Designing a nanobody against a globin

A tryptophan on one of the target globin's helices marks this binding site, offering a broad aromatic face to the nanobody's third binding loop, CDR3.

Target sequence: MEYYESTLYELIGGAETIRRLVEAFYSKVAVHPDLKPIFPEDFTEVKEKQYLFLTQFFGGPPLYSNVYGHPMLRARHMQFPVTPTRVQAWLSCMSAAMDEIGLEGTYRDAMFERLKMTAHHMMNTPEEKEAT

Starting nanobody: QVQLQESGGGLVQPGGSLRLSCAASGRTFSYDDMSWFRQAPGKEREFVAVATWGGASTFYADSVQGRFTVSRDDAKNTVYLQMNSLKPEDTAVYYCAIEVIFMGLFSRSYWGQGTQVTVSA

Backbone model:
């Protein structure tokens, strides 16, 4: 069985590009007033999680699911509401990070639109009432 | 409004089989994990199986490895659990769960109401 299409991950330069994007992104998060307070002071762990996630999200190897797919692997997601303000700040930092590492053109647009869709799903998910 | 509906539970003899289904509605979950958990009387809810998004991987609890198979049909927004070689210790309420993950860091979970599986002579 043969698959003809390349993934966004491959088209943008694979692991090196994702790593550079993550580094640039967190340099923006570190000084962003709406994001800095909800992230840990040490970005080491979140950078690694983000590298694994974005690799898989853009069609690369399933690095995130191989590490965090099993609930018993102690993956802990942050417990903050994902508000419209935080999503816009996140997207702004990501756009600036893409600019910094030289991502442009059709591939950048495809990446960014997929990220916006996922963010939209988080914001448009009905407000969750606290479980009893 | 997201809803998860499990079906397929029931009473079965040891060694028998059942197939659980969980249909999600309200939105599509193509980039989200679909999983099964179970809770036996007097015990904590435990993980059973997960079909991770993007066709990447499936994972199973050790107690069901080789006997249960999880699968998903993204076109139908549905996750399945095929349970073979059932044992009395598999008796539990089985819950469907979907974990929505944003940026690999944030999540929220949706849970079904559960379906009873009873393995008894």
């Amino acid at each position: 069985m043969e698959y003809y299409e390349s993934t966004l991950y491959e088209l943008i330069g694979g692991a090196e590009t994702i790593r550079r994007l993550v580094e640039a992104f967190y340099s923006k998060v570190a000084v962003h007033p709406d994001l800095k307070p909800i992230f840990p002071e040490d970005f080491t762990e979140v950078k690694e999680k983000q590298y694994l996630f974005l690799t898989q999200f853009f069609g690369g190897p399933p690095l995130y699911s191989n590490v965090y797919g099993h609930p018993m692997l102690r993956a802990r997601h942050m417990q903050f509401p994902v508000t419209p303000t935080r999503v816009q700040a996140w997207l702004s930092c990501m756009s600036a990070a893409m600019d910094e590492i030289g991502l442009e053109g059709t591939y950048r647009d495809a990446m960014f639109e997929r990220l916006k869709m996922t963010a939209h799903h988080m914001m448009n998910t009905p407000e969750e009432k606290e479980a009893t | 409004q997201v809803q998860l509906q499990e079906s397929g539970g029931g009473l079965v003899q040891p060694g028998g089989s059942l197939r659980l289904s969980c249909a999600a509605s309200g939105r599509t979950f193509s980039y989200d994990d679909m999983s099964w958990f179970r809770q036996a009387p007097g015990k904590e809810r435990e993980f059973v199986a997960v079909a991770t998004w993007g066709g990447a991987s499936t994972f199973y609890a050790d107690s069901v490895q080789g006997r249960f198979t999880v699968s998903r049909d993204d076109a139908k927004n549905t996750v399945y659990l095929q349970m073979n070689s059932l044992k009395p210790e598999d008796t539990a309420v089985y819950y469907c769960a979907i974990e929505v993950i944003f940026m690999g860091l944030f999540s929220r979970s949706y849970w079904g109401q559960g379906t009873q599986v009873t393995v008894s002579a």

Every structure here, like every gain, loss or tie, is computed rather than measured. Residues are numbered sequentially along each chain, without an antibody numbering scheme, so that tryptophan is target W90. All mutations are in the binder. Each variant is built on and compared with the baseline, the best design so far, which is initially the starting nanobody.

1. Problem: How does A56→G, in CDR2, compare with the baseline? Solution: It ranks about the same, and the baseline stays. Alanine rests against target P62, whereas glycine only grazes target P62 and S65. The alanine's methyl group appears to contribute little.

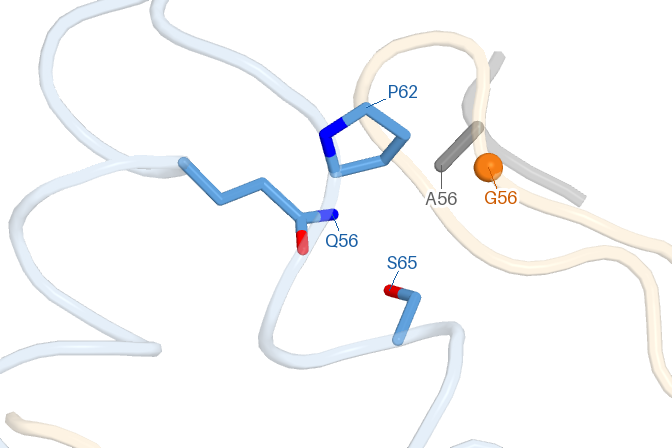
A56→G is shown with the old residue in gray, the new one in orange and target Q56, P62 and S65 in blue. In every panel, a dashed line is a polar contact in that particular model; some don't hold up in repeat predictions, and the text doesn't count them.

2. Problem: What is the effect of G104→L, in CDR3? Solution: The predicted effect is negative, so glycine stays. Its backbone hydrogen-bonds to target Y64, but the leucine variant cannot be placed reliably, leaving no new contacts to interpret. The loop may need glycine's small size or backbone freedom here.

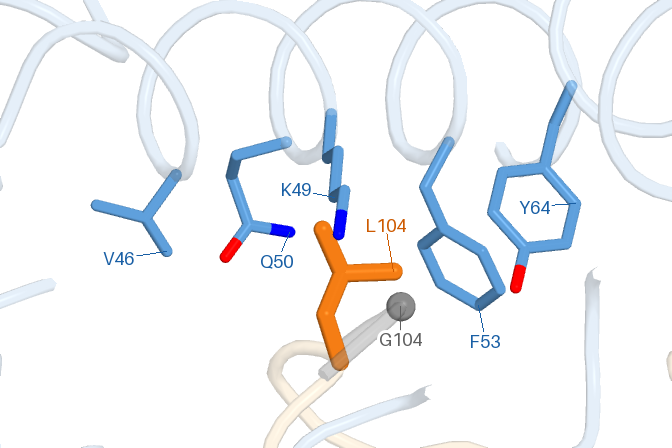
G104→L is shown with target V46, K49, Q50, F53 and Y64.

3. Problem: How does M103→F + S109→K, both in CDR3, fare? Solution: This variant ranks better and becomes the baseline. Phenylalanine keeps methionine's backbone hydrogen bond to target Q50 and its packing against target W90, and also reaches target L115. At position 109, serine only brushes target E128, and lysine lightly touches target T125, P126 and E128. A ring filling hydrophobic space is a plausible explanation, but neither mutation is tested alone.

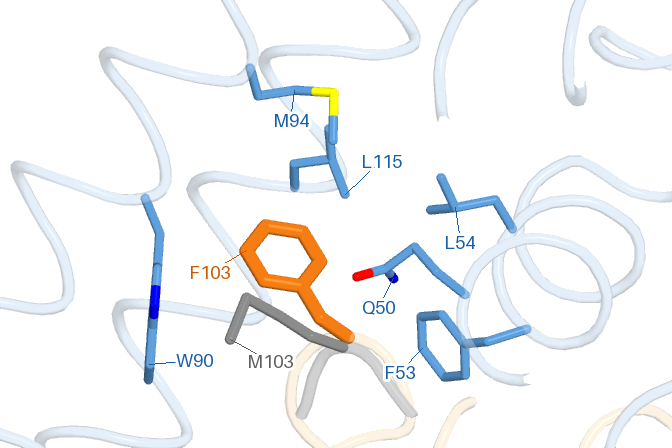
M103→F is shown with target Q50, F53, W90 and L115.

4. Problem: What follows from Y31→N + S107→T, in CDR1 and CDR3? Solution: The pair is predicted to be damaging and is dropped. Tyrosine lies against target F57, R114 and M117 and hydrogen-bonds to that arginine, while the shorter asparagine holds no steady contact. Threonine trades serine's faint contacts with target M78 and M122 for packing against target R74. Losing the tyrosine probably outweighs this gain, though the two effects cannot be separated.

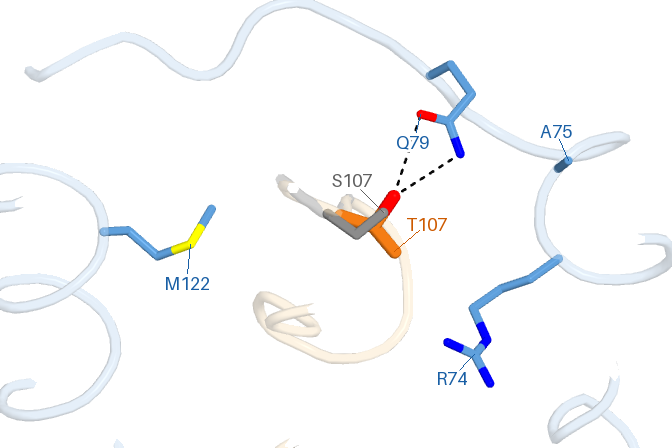
S107→T is shown with target R74, A75, Q79 and M122.

5. Problem: Where does I101→Y, in CDR3, rank? Solution: It ranks worse, and isoleucine stays. Tyrosine preserves the packing against target F53 and Y64, adds target H77 and hydrogen-bonds to target R74. Binder F103 gains contacts too, but binder R27 loses its hydrogen bond to target H121, and binder F102 and R108 lose packing against target T118 and T125, respectively. The larger ring may win its contacts by unsettling others.

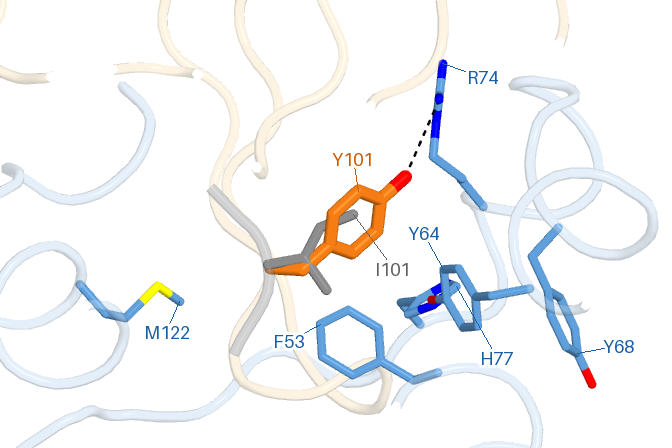
I101→Y is shown with target F53, Y64, R74 and H77.

6. Problem: What happens with S57→D + F106→P, in CDR2 and CDR3? Solution: The variant ranks far worse and is discarded. Serine's hydrogen bond to target N66 dwindles to a glancing contact. Phenylalanine lies against target M78, F80 and W90, whereas proline meets target R74 and H77 and forms a backbone hydrogen bond with target F80. Hydrogen bonds from binder R27 and W53 also disappear. The loss at position 57, a loop reshaped by proline, or both could be responsible.

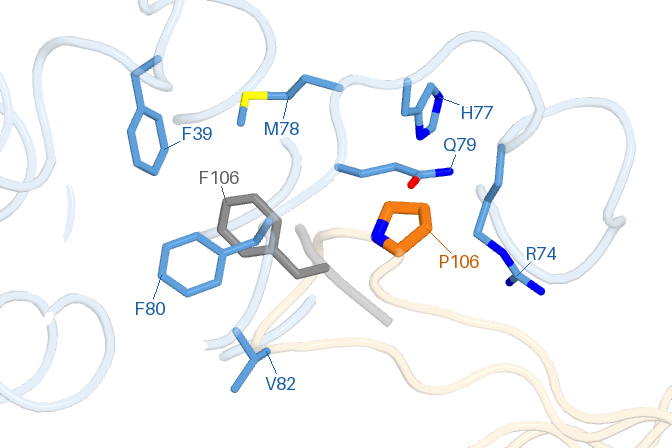
F106→P is shown with target R74, H77, M78 and F80.

7. Problem: How does the design respond to L105→Q, in CDR3? Solution: The mutation is predicted to be damaging, so leucine remains. Leucine nestles against target F39, V46 and K49. Glutamine keeps only the first of these and adds a hydrogen bond to target Y26, while binder R27 and G104 lose hydrogen bonds. A polar amide is costly to remove from water, and its new bond may not repay the lost hydrophobic packing.

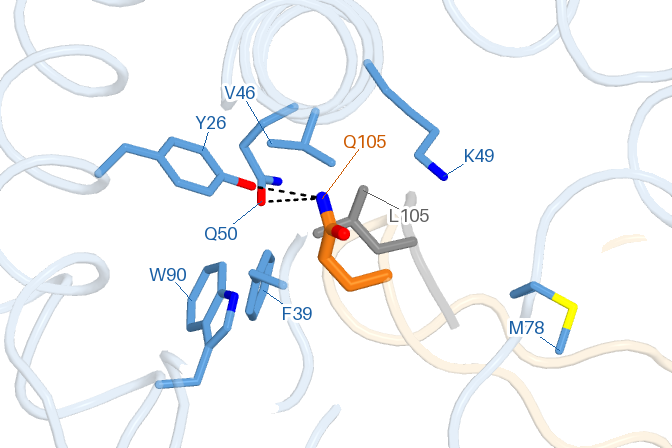
L105→Q is shown with target Y26, F39, V46 and K49.

8. Problem: What is the result of A56→L + F102→V, in CDR2 and CDR3? Solution: The predicted effect is negative, and the baseline stands. Leucine adds target Q56 to alanine's contact with target P62. Valine still reaches target A119 and M122 but loses the phenylalanine's contacts with target W90 and T118. An underfilled hydrophobic pocket is a likely cause, although the leucine may share the blame.

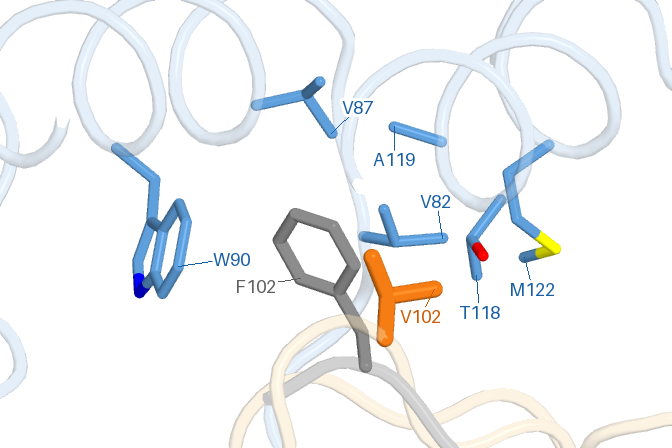
F102→V is shown with target W90, T118, A119 and M122.

9. Problem: How does Y110→D, at the end of CDR3, fare? Solution: It is predicted to be tolerated, ranking about level with the baseline, which is kept. Tyrosine hydrogen-bonds to target T125 and the backbone of target N124, and leans on target T125 and P126. Aspartate merely skims that threonine, and binder R108 loses its salt bridge to target E127. The contacts do not explain why these losses cost so little.

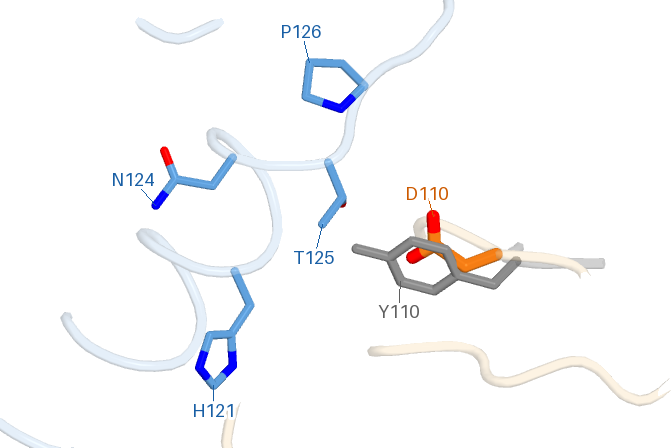
Y110→D is shown with target H121, N124, T125 and P126.

10. Problem: Where does R27→H + D33→Y, both in CDR1, rank? Solution: The pair ranks worse and is not kept. Histidine still sits against target H121 but lacks arginine's hydrogen bond to it. Aspartate only grazes target G69, while tyrosine contacts target Y64, S65, G69 and R74 and hydrogen-bonds to the serine. Binder R108 and Y110, meanwhile, lose contacts with target T125. The losses may outweigh the new packing, but neither mutation can be singled out.

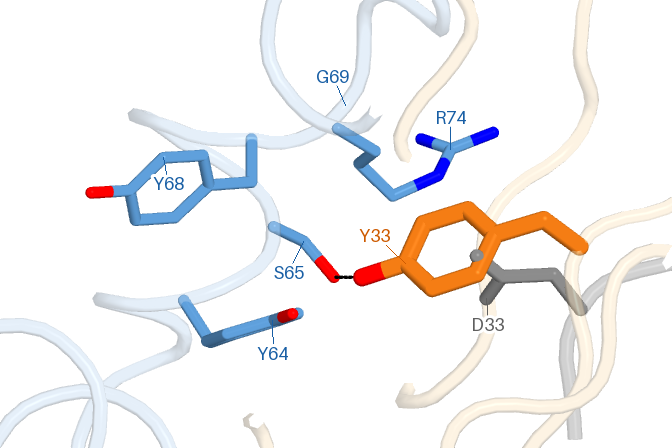
D33→Y is shown with target Y64, S65, G69 and R74.

11. Problem: What is the effect of E99→H + R108→F, both in CDR3? Solution: The predicted effect is strongly negative, and both are dropped. Glutamate has no steady contact in this baseline, and histidine scarcely reaches target R74. Arginine lies along target V82, M122, T125 and E127, hydrogen-bonding to the backbone of the methionine and threonine and forming a salt bridge with the glutamate. Phenylalanine manages only packing against target N124. Losing this polar network probably matters, though position 99 may contribute.

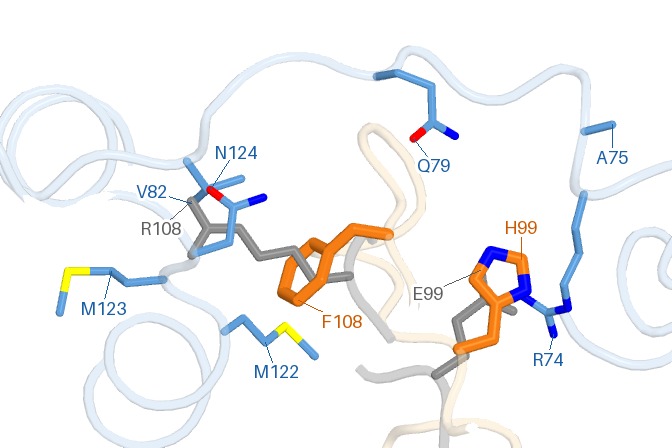
E99→H + R108→F is shown with target R74, V82, M122 and N124.

12. Problem: What happens with F106→D, in CDR3? Solution: The mutation is predicted to be advantageous and joins the baseline. Aspartate keeps the contact with target F80, gives up target M78 and W90, and picks up target M122. Binder F103 now also meets target F53, F57 and T118, although its neighbours lose some contacts. Removing one bulky ring may let another settle in more fully. The result also suggests that losing phenylalanine does not by itself explain variant 6.

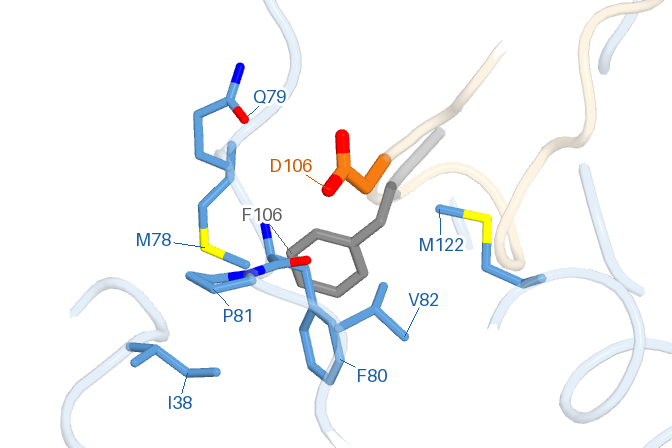
F106→D is shown with target M78, F80, V82 and M122.

13. Problem: How does Y110→L, in CDR3, compare with the baseline? Solution: It ranks better and is carried forward. Leucine stays against target T125 without tyrosine's hydrogen bond to it or its contact with target P126. Next door, binder framework residue W111 gains a hydrogen bond to target E128. Since aspartate merely ties on an earlier baseline, a medium-sized nonpolar side chain may be what helps this neighbour into place.

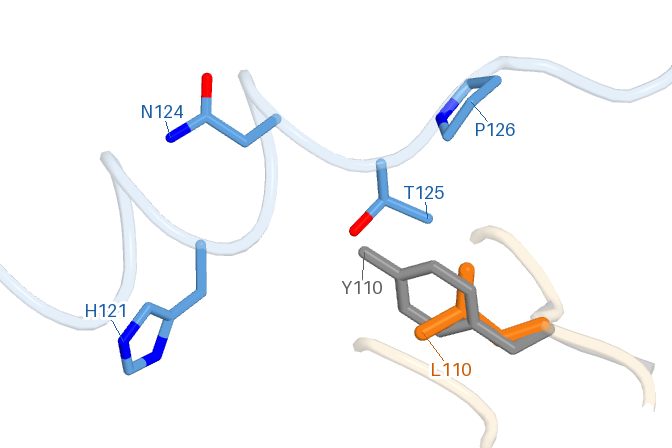
Y110→L is shown with target H121, N124, T125 and P126.

14. Problem: What follows from D33→E, in CDR1? Solution: This mutation is predicted to be highly damaging, so aspartate stays. In the current baseline, aspartate forms a salt bridge with target R74. Glutamate loses it and only brushes target S65 and G69, and contacts gained by binder I101 and L105 evidently do not compensate. The charge is unchanged, so the extra methylene probably misplaces the carboxylate.

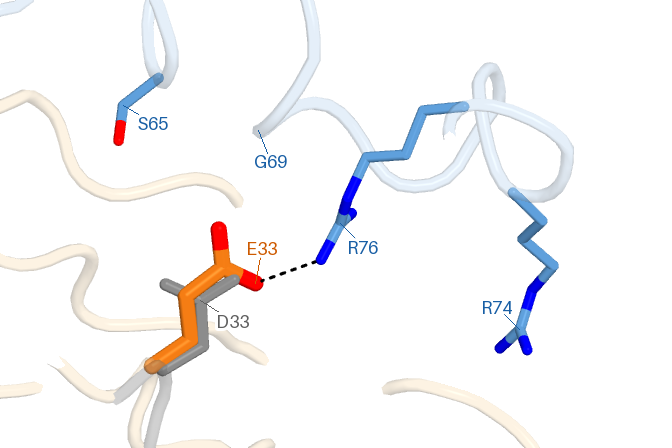
D33→E is shown with target S65, G69, R74 and R76.

15. Problem: How does the design respond to L105→P, in CDR3? Solution: It ranks far worse, and leucine is retained. Leucine now rests against target F39 and F80, while the proline variant has no reliable modelled placement, so contacts cannot settle the cause. Proline restricts the backbone and, like glutamine, may fail to replace leucine's hydrophobic reach.

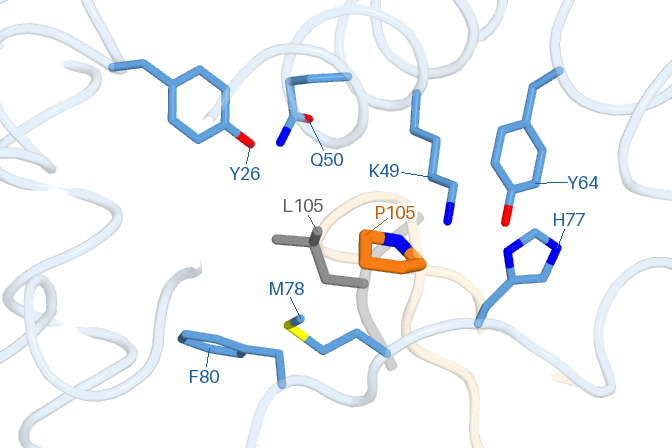
L105→P is shown with target Y26, K49, Q50, M78 and F80.

The best design overall carries M103→F + F106→D + S109→K + Y110→L. It ranks far better than the start, and its interface is predicted with confidence.

Final nanobody: QVQLQESGGGLVQPGGSLRLSCAASGRTFSYDDMSWFRQAPGKEREFVAVATWGGASTFYADSVQGRFTVSRDDAKNTVYLQMNSLKPEDTAVYYCAIEVIFFGLDSRKLWGQGTQVTVSA

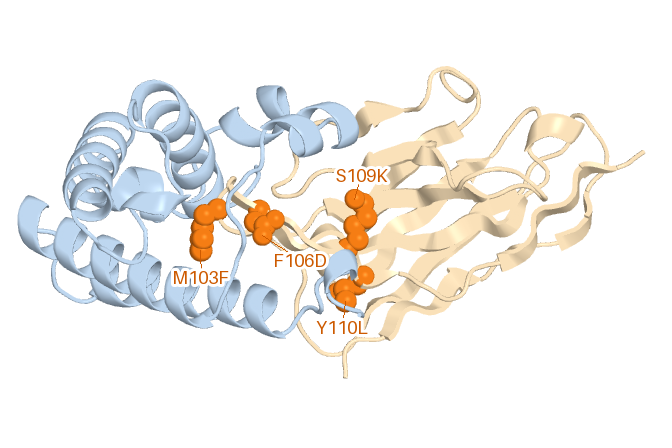
The final complex is shown with the target in pale blue, the binder in pale orange and the side chains that differ from the start as orange spheres.

What does this target want from a binder? The predictions favor a hydrophobic CDR3 core, with binder F102 and F103 against target W90 and binder L105 against target F39 and F80. Around that core, they prefer isoleucine to tyrosine at binder position 101, glycine to leucine at 104, aspartate to phenylalanine at 106, and leucine to tyrosine at 110. Binder F103 and K109 are supported only as a pair. Outside CDR3, the aromatic binder residues Y31 and W53 both cover target F57.

The predictions also favor well-placed polar partners: the short acid of binder D33 for target R74, binder R108 for target E127 and nearby backbone, and binder R27 and S57 for target H121 and N66, respectively. Evidence for those last three binder positions comes from paired mutations.

The models argue against lengthening position 33 or putting glutamine or proline at 105 and, less certainly, against proline at 106 or shrinking the aromatics at 31 and 102. They favor side chains that fit with their neighbours over those that simply add contacts of their own.